A nanobody against a Kocuria XRE family regulator, edit by edit

A leucine presents its greasy side chain from a helix otherwise rich in polar and charged residues. That helix belongs to the target, an XRE family transcriptional regulator from Kocuria, and the binder designed against it was a nanobody. Every structure and every effect on binding described here was computed, and none was measured.

Target sequence, possibly one domain of the protein: MQYLRSVLPHGTISVMTTHKQLALSIRSRMALRDMTQAGLADAIGMGRSALSARMGGSREFTFSELQAIAAALGVSLRDLLPATEEEQR

Starting nanobody: EVQLVESGGGLVQPGGSLRLSCAASGYTSSINLTGWYRQAPGKGREFVAAIESGGNTLYADSVKGRFTISRDNSKNTVYLQMNSLRAEDTAVYYCAAELAGIDAPVYWGQGTQVTVSS

Here is the predicted structure of the unmutated complex.
Amino acid sequence: MQYLRSVLPHGTISVMTTHKQLALSIRSRMALRDMTQAGLADAIGMGRSALSARMGGSREFTFSELQAIAAALGVSLRDLLPATEEEQR
Amino acid sequence: EVQLVESGGGLVQPGGSLRLSCAASGYTSSINLTGWYRQAPGKGREFVAAIESGGNTLYADSVKGRFTISRDNSKNTVYLQMNSLRAEDTAVYYCAAELAGIDAPVYWGQGTQVTVSS
């Protein structure tokens, strides 16, 4: 799943993040917290299989789920969502 | 089980370059993600860069455009090329490997010191 490109209210362009980039970002920050996938699921109130489906790409993350993940990992949502189109080329 | 050994750290002037290596041994075929992290004195450990088994890479904003992560599968080694080094890059650099699987453990190296000072 990808975030769509959009123009935010204050003129900032929302960057597109592929599902693989998002999963990589989450896993990289889980390592910092010594957090297993089971631990992350518990911290955000999601079932293990539900989180596994989202991490594996068979289900999309919702915006509220991403906010909860960012909070559990101790990062901002902006830090969790890596820039892919405009800033990485 | 996986063992990781970092190397390539040292003392360098601002603007200089270093190349870090993370050599993996053991059950390396199950490594799904290898990442570089750093910890400055008195601070928490922070994410620097990662490369996953399919070749996708991710960088912290503070290092984009200056650091490059790469992998040599024939040597089971992941590299971090660090250019345009700044004083704030001074830290112990650790590599970590995440294995594939639902309960995948993370293995950490012992770290290598990078000091950027004039």

Numbering runs sequentially along each chain, not by an antibody scheme. The leucine is the target's Leu24, and in the starting model it met the nanobody's Leu33 from the first binding loop, CDR1, and Glu52 and Leu58 from CDR2. Further along the helix, the target's Ser28, Ala31 and Leu32 lay against the nanobody's framework, while CDR3 reached the target's Arg27, Ala31 and Arg48. In each round, a script edited the incumbent, the best nanobody so far, and the variant was compared with it.

Round 1 changed leucine 33 to serine, and predicted affinity fell sharply. The leucine had rested against the target's Leu24, whereas the variant could not be placed reliably on the target. Losing that nonpolar contact may have mattered in this particular design, although there were no new contacts to test the idea against. The starting design stayed.

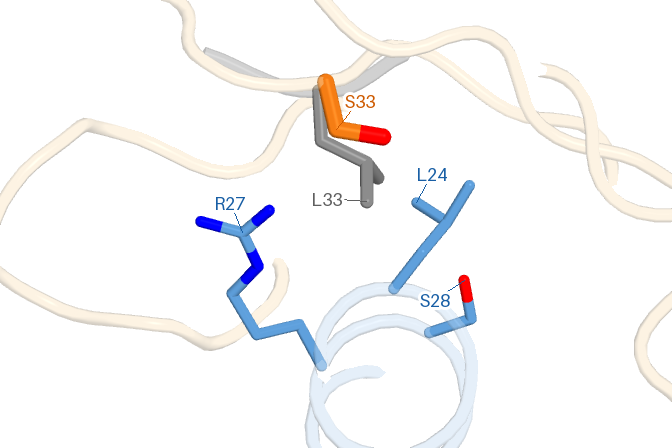
Leucine 33 to serine, overlaid on the earlier pose near the target's Leu24, Arg27 and Ser28, with the old side chain gray, the new one orange and target residues blue. In every panel, a dashed line is a polar contact in that particular model; only those that persist from model to model count as bonds in the text.

Round 2 combined alanine 50 to glutamate, leucine 58 to glutamine and isoleucine 102 to tryptophan, a set predicted to be severely damaging. Ala50 in CDR2 had grazed the target's Leu24 and Ser28, Leu58 had covered Leu24 and Ser25, and Ile102 in CDR3 had brushed Gln37 and Arg48. No dependable binding mode remained. Adding polar groups beside Leu24 could have been costly, but the three edits could not be separated, and all were dropped.

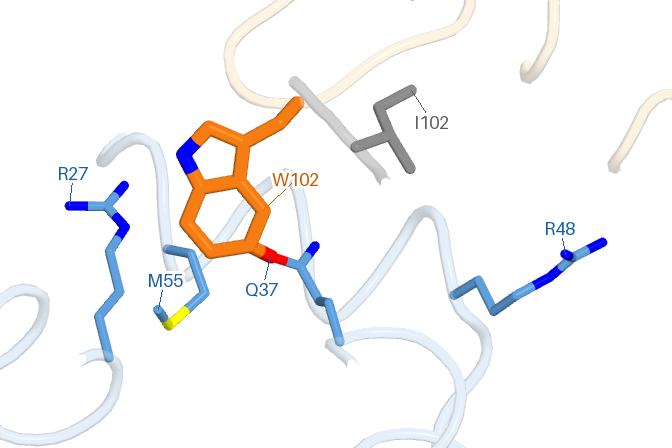
Isoleucine 102 to tryptophan, with the target's Arg27, Gln37, Arg48 and Met55.

In round 3, leucine 33 to valine raised predicted affinity. Valine kept the contact with the target's Leu24 and added one with Arg27. Its shorter, branched side chain perhaps let the loop settle closer to the helix. This variant became the incumbent.

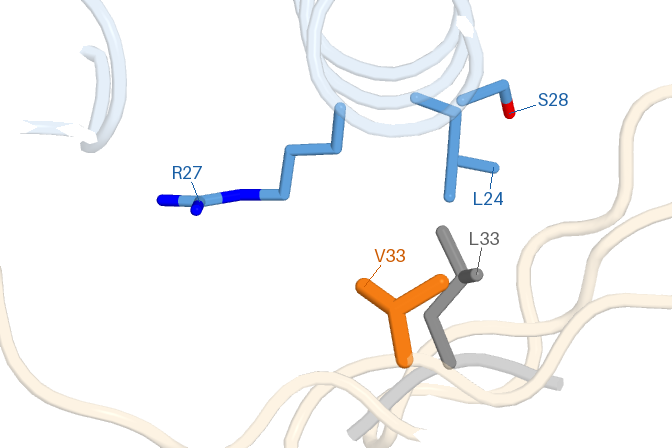
Leucine 33 to valine, with the target's Leu24, Arg27 and Ser28.

Round 4 tried leucine 58 to tyrosine, which was predicted to be highly damaging. Leucine had fitted against the target's Leu24 and Ser25, but with tyrosine the model found no convincing complex. A long, rigid ring probably lacked room so near the helix. Leu58 stayed.

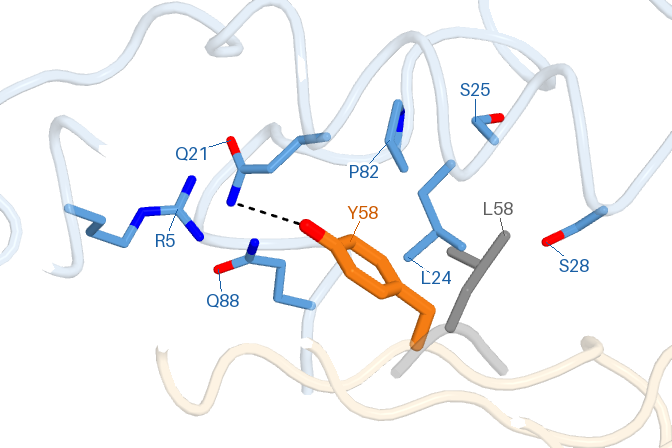
Leucine 58 to tyrosine, with target residues including Gln21, Leu24, Ser25 and Pro82.

Round 5 paired alanine 50 to valine with aspartate 103 to tyrosine, and predicted affinity dropped steeply. Ala50 now sat directly on the target's Leu24, while Asp103 in CDR3 only skimmed Thr36, Ala38 and Arg48. The variant had no trustworthy pose and was discarded. Crowding at the snug position 50 was a plausible cause, though the pair could not establish it.

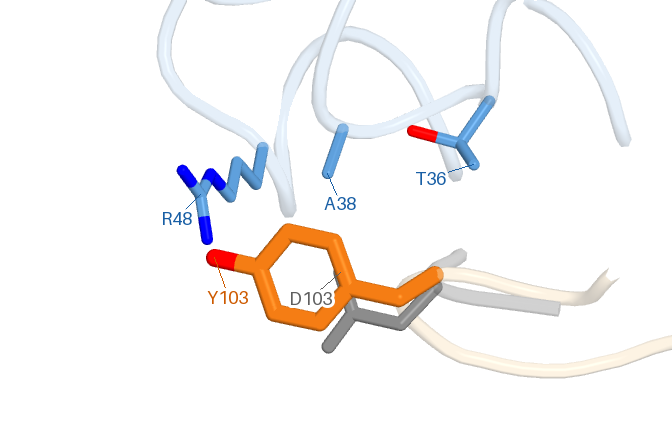
Aspartate 103 to tyrosine, overlaid on the earlier pose beside the target's Thr36, Ala38 and Arg48.

Asparagine 56 to valine, in round 6, was predicted to be tolerated. Both side chains at this CDR2 position leaned on the target's Lys20, whose long carbon stem can accept a nonpolar neighbour. The nanobody's Leu58 also picked up the target's Pro82, without evident benefit, and the incumbent stood.

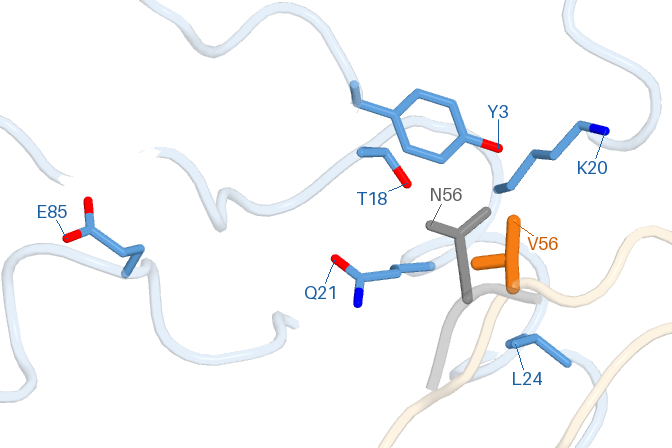
Asparagine 56 to valine, with target residues including Lys20, Gln21 and Leu24.

Round 7 changed aspartate 103 to isoleucine and left predicted affinity about level. Either residue made only glancing contact with the target's Thr36, Ala38 and Arg48, and the nanobody's Leu58 again reached the target's Pro82. The negative charge apparently contributed little here. The edit was not kept.

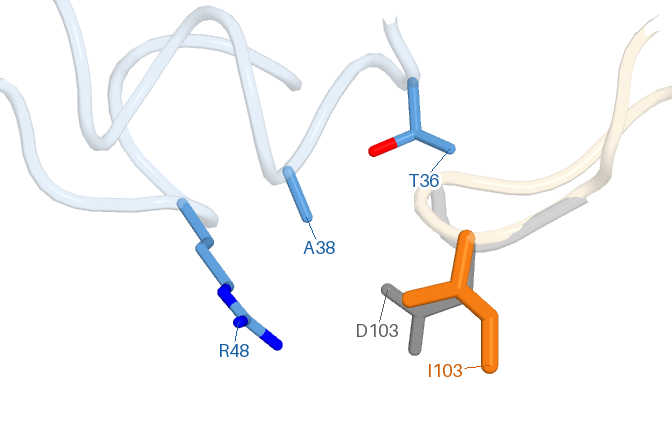
Aspartate 103 to isoleucine, with the target's Thr36, Ala38 and Arg48.

Round 8 made three edits, glutamate 52 to tyrosine, isoleucine 102 to threonine and proline 105 to lysine, and predicted affinity fell a long way. Glu52 had lain on the target's Leu24. Ile102 had formed backbone hydrogen bonds with the target's Gln37 and Ala38 and nestled against them and Arg48, while Pro105 in CDR3 had just reached Thr36. The variant could not be positioned with confidence and was set aside. Bulk beside Leu24 or a loosened CDR3 might each have contributed.

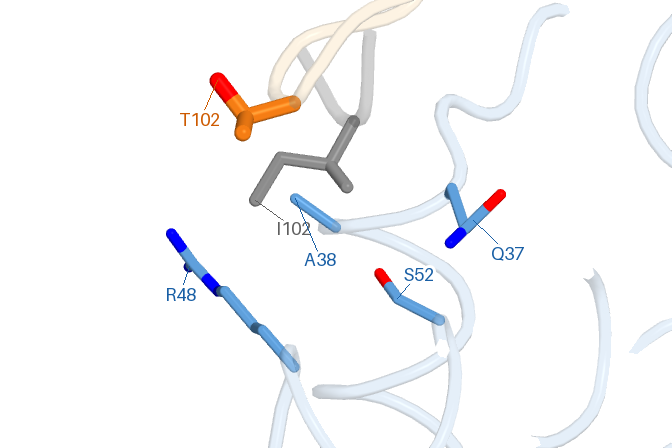
Isoleucine 102 to threonine, overlaid on the earlier pose near the target's Gln37, Ala38, Arg48 and Ser52.

In round 9, leucine 58 to tryptophan was predicted to be very damaging. The leucine's fit against the target's Leu24 and Ser25 gave way to an uncertain pose, as with tyrosine. Two single edits now suggested that this spot could not house a large aromatic ring. The incumbent remained.

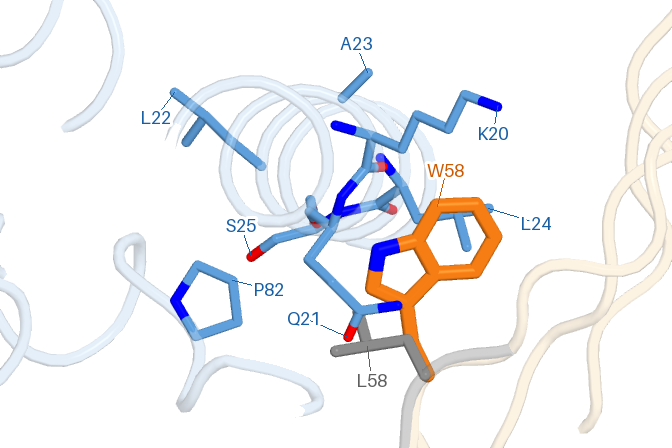
Leucine 58 to tryptophan, overlaid on the earlier pose near target residues including Gln21, Leu24, Ser25 and Pro82.

Round 10 brought together glutamate 52 to aspartate, asparagine 56 to valine and leucine 58 to isoleucine, which were jointly predicted to be advantageous. Asp52 still met the target's Leu24. Val56 extended from the target's Lys20 to Gln21 and Leu24, and Ile58 added Gln21 to its contacts with Leu24 and Ser25. The framework's Phe47 also gained the target's Arg29. Compact side chains seemed to follow the helix more closely, but no single edit could be credited, and Val56 alone had been neutral. All three entered the incumbent.

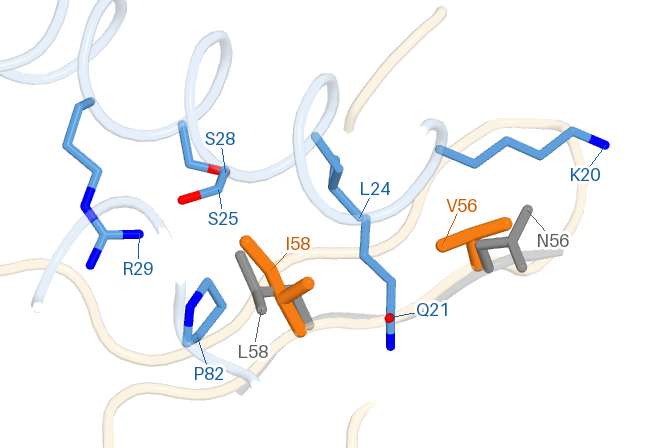
Leucine 58 to isoleucine and asparagine 56 to valine, with target residues including Lys20, Gln21, Leu24 and Ser25.

With isoleucine 51 to threonine, aspartate 52 to phenylalanine and threonine 57 to glycine, all in CDR2, round 11 lowered predicted affinity greatly. Positions 51 and 57 stayed at the fringe of the interface. Phe52 spread over the target's Lys20, Ala23 and Leu24, but the nanobody shifted: Val56 lost the target's Lys20 and Leu24, and the framework's Trp108 lost Ala31. The ring may have displaced its neighbours, or the other edits may have destabilised the loop. None was retained.

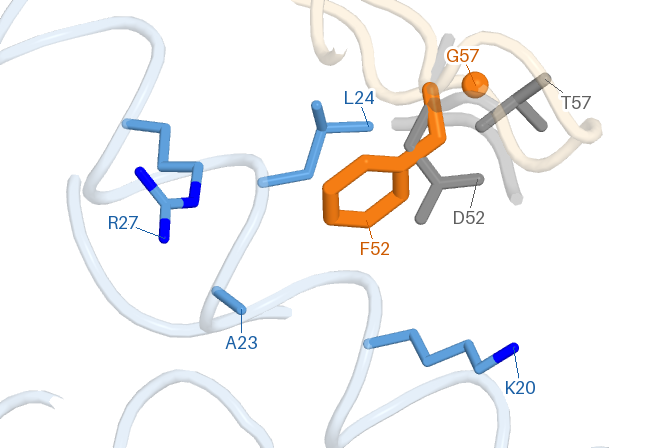
Aspartate 52 to phenylalanine and threonine 57 to glycine, with the target's Lys20, Ala23, Leu24 and Arg27.

Round 12 tested isoleucine 58 to asparagine, glutamate 98 to aspartate and isoleucine 102 to serine, and predicted affinity hardly moved. Asn58 kept the target's Leu24 and traded Gln21 and Ser25 for a hydrogen bond to Arg29. In CDR3, Asp98 formed a salt bridge with the target's Arg27, which Glu98 had simply rested against, while Ser102 lost all steady contact. The nanobody's Asp61 also approached the target's like-charged Asp79. Gains and losses may have cancelled, and the incumbent held.

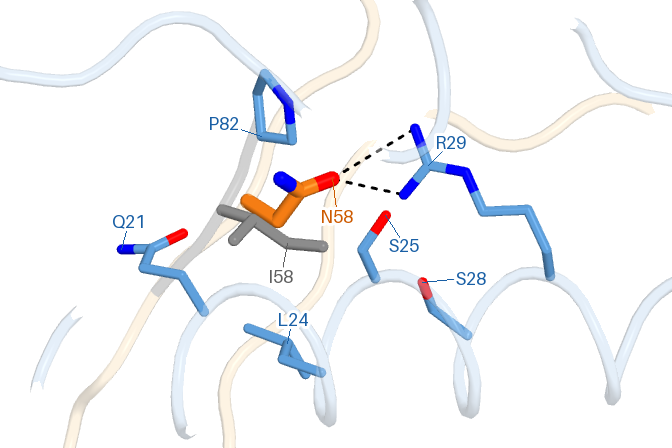
Isoleucine 58 to asparagine, with target residues including Leu24, Ser25 and Arg29.

Round 13 shortened isoleucine 58 to alanine, and predicted affinity fell. Alanine still touched the target's Leu24 and Ser25 but no longer Gln21. Elsewhere, Val33 lost the target's Arg27, Val56 lost Leu24, and Ile102 lost its backbone bond to Gln37. A methyl group was presumably too small to seat the nanobody as well, so Ile58 stayed.

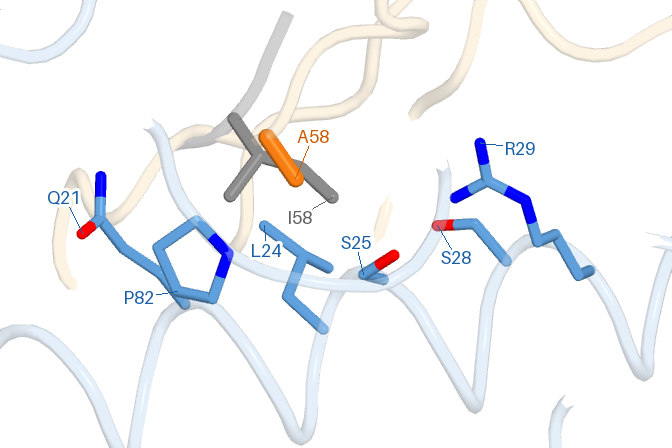
Isoleucine 58 to alanine, with target residues including Gln21, Leu24 and Ser25.

Valine 106 to tyrosine, the CDR3 edit of round 14, was predicted to be tolerated. Tyrosine preserved the contact with the target's Ala31, added Met30 and hydrogen-bonded to the backbone of Arg27. There seemed to be room for a ring here, but the contacts did not explain why it earned nothing. Valine was kept.

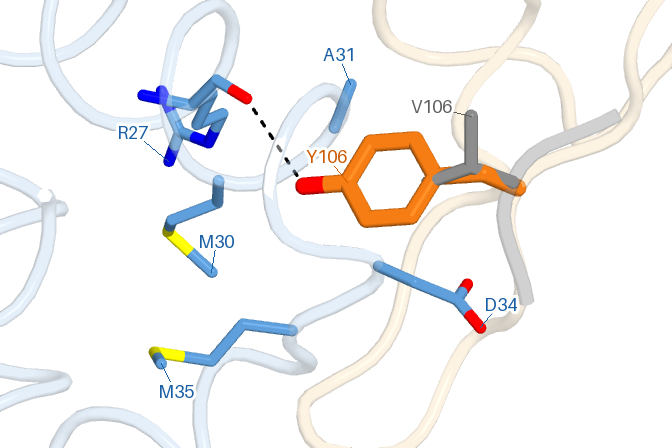
Valine 106 to tyrosine, with target residues including Arg27, Met30 and Ala31.

Round 15 tried aspartate 103 to tyrosine alone, with essentially no change in predicted affinity. Where aspartate had made only light contact, tyrosine lay against the target's Ala38 and hydrogen-bonded to Arg48. The incumbent stood. This tolerance pointed towards Val50 as the trouble in round 5, although CDR2 had changed in between.

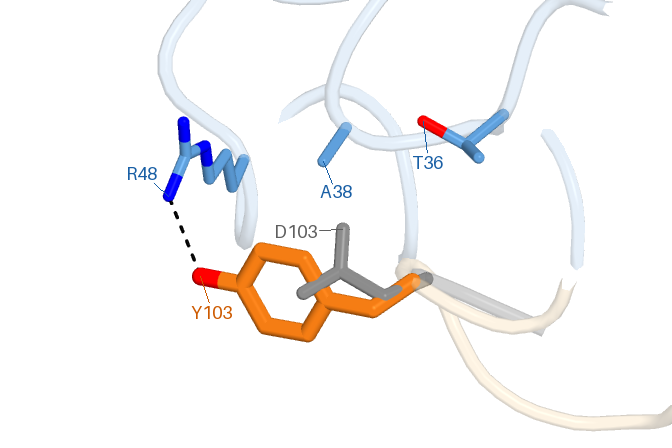
Aspartate 103 to tyrosine, with the target's Thr36, Ala38 and Arg48.

Round 16 joined valine 33 to serine with alanine 104 to proline, and predicted affinity rose. Ser33 only grazed the target's Leu24, giving up valine's hold on it and Arg27. Pro104 in CDR3 had no lasting contact, where alanine had brushed the target's Thr36. Asp103 now rested on that threonine and hydrogen-bonded to the backbone of the target's Gln37, while Ile102 lost both backbone bonds. Val56 left the target's Leu24, and Asp61 neared its Asp79. Proline restricts a backbone and may have reshaped CDR3 usefully, but neither edit was isolated. Both were carried forward, so the serine predicted to be damaging in round 1 was acceptable in these new surroundings.

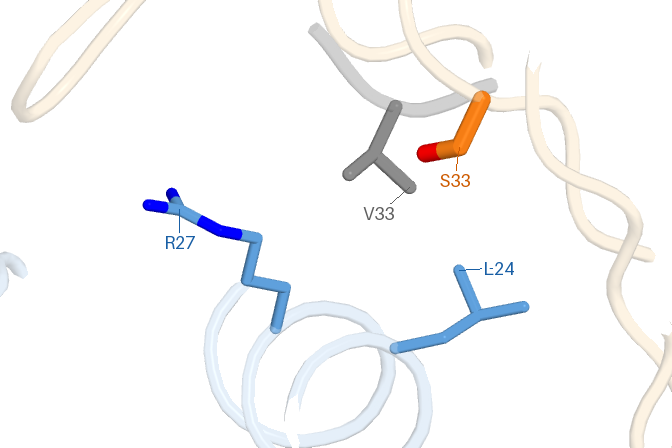
Valine 33 to serine, with the target's Leu24 and Arg27.

In round 17, glutamate 98 to lysine was predicted to be strongly damaging. Glu98 had by now formed a salt bridge with the target's Arg27, and lysine kept the contact but lost the bridge. The nanobody moved, with Ile58 leaving the target's Gln21 and Asp103 leaving Thr36. Replacing attraction with repulsion between positive charges was the likely cause, and the edit was rejected.

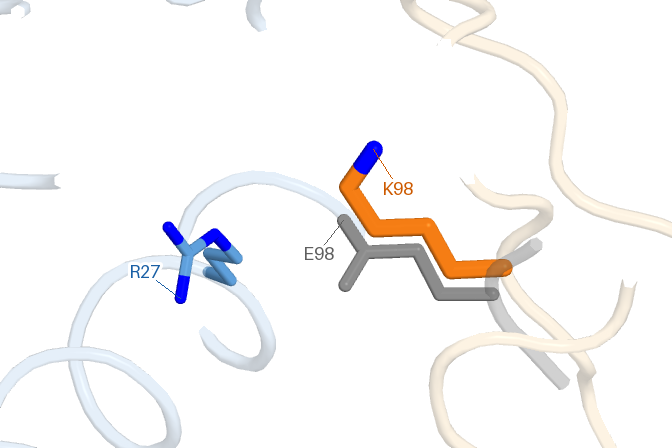
Glutamate 98 to lysine, with the target's Arg27.

The best design overall came from round 16. It differed from the start at Ser33, Asp52, Val56, Ile58 and Pro104, and had a confidently modelled interface and far higher predicted affinity.

Final nanobody: EVQLVESGGGLVQPGGSLRLSCAASGYTSSINSTGWYRQAPGKGREFVAAIDSGGVTIYADSVKGRFTISRDNSKNTVYLQMNSLRAEDTAVYYCAAELAGIDPPVYWGQGTQVTVSS

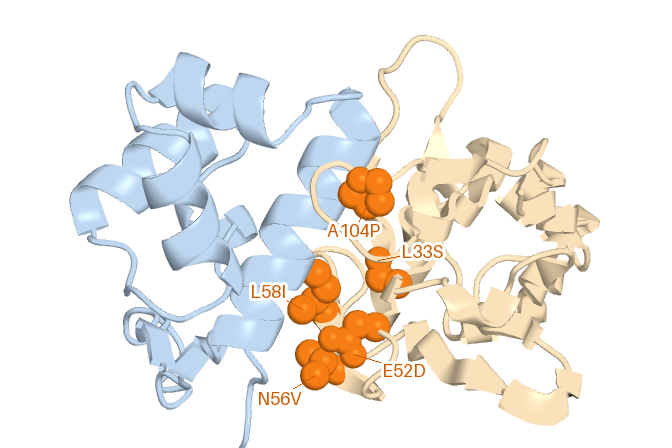
The whole final complex, with the target pale blue, the nanobody pale orange and side chains that differ from the start as orange spheres.

The predictions favored a close fit along the target's helix from Lys20 to Leu32. Around Leu24 and its neighbours, that meant compact nanobody side chains: alanine at 50, aspartate at 52, valine at 56 and a mid-sized residue, isoleucine in the best design, at 58. Opposite the target's Arg27, they favored an acid at 98. The nanobody's Tyr37, Arg45, Phe47 and Trp108 together covered the target's Ser28, Arg29 and Leu32, with Tyr37 hydrogen-bonding to the Ser28 backbone, though none of the four was varied. Positions 103 and 106, facing the target's Thr36 and Ala31, accepted larger residues without predicted gain. Position 33 depended on context, with serine favored only in the design that also carried Pro104.

The predictions argued against large aromatics or alanine at 58 and a positive charge at 98. Less certainly, since these edits came in combinations, they also argued against rings at 52 and anything larger than alanine at 50.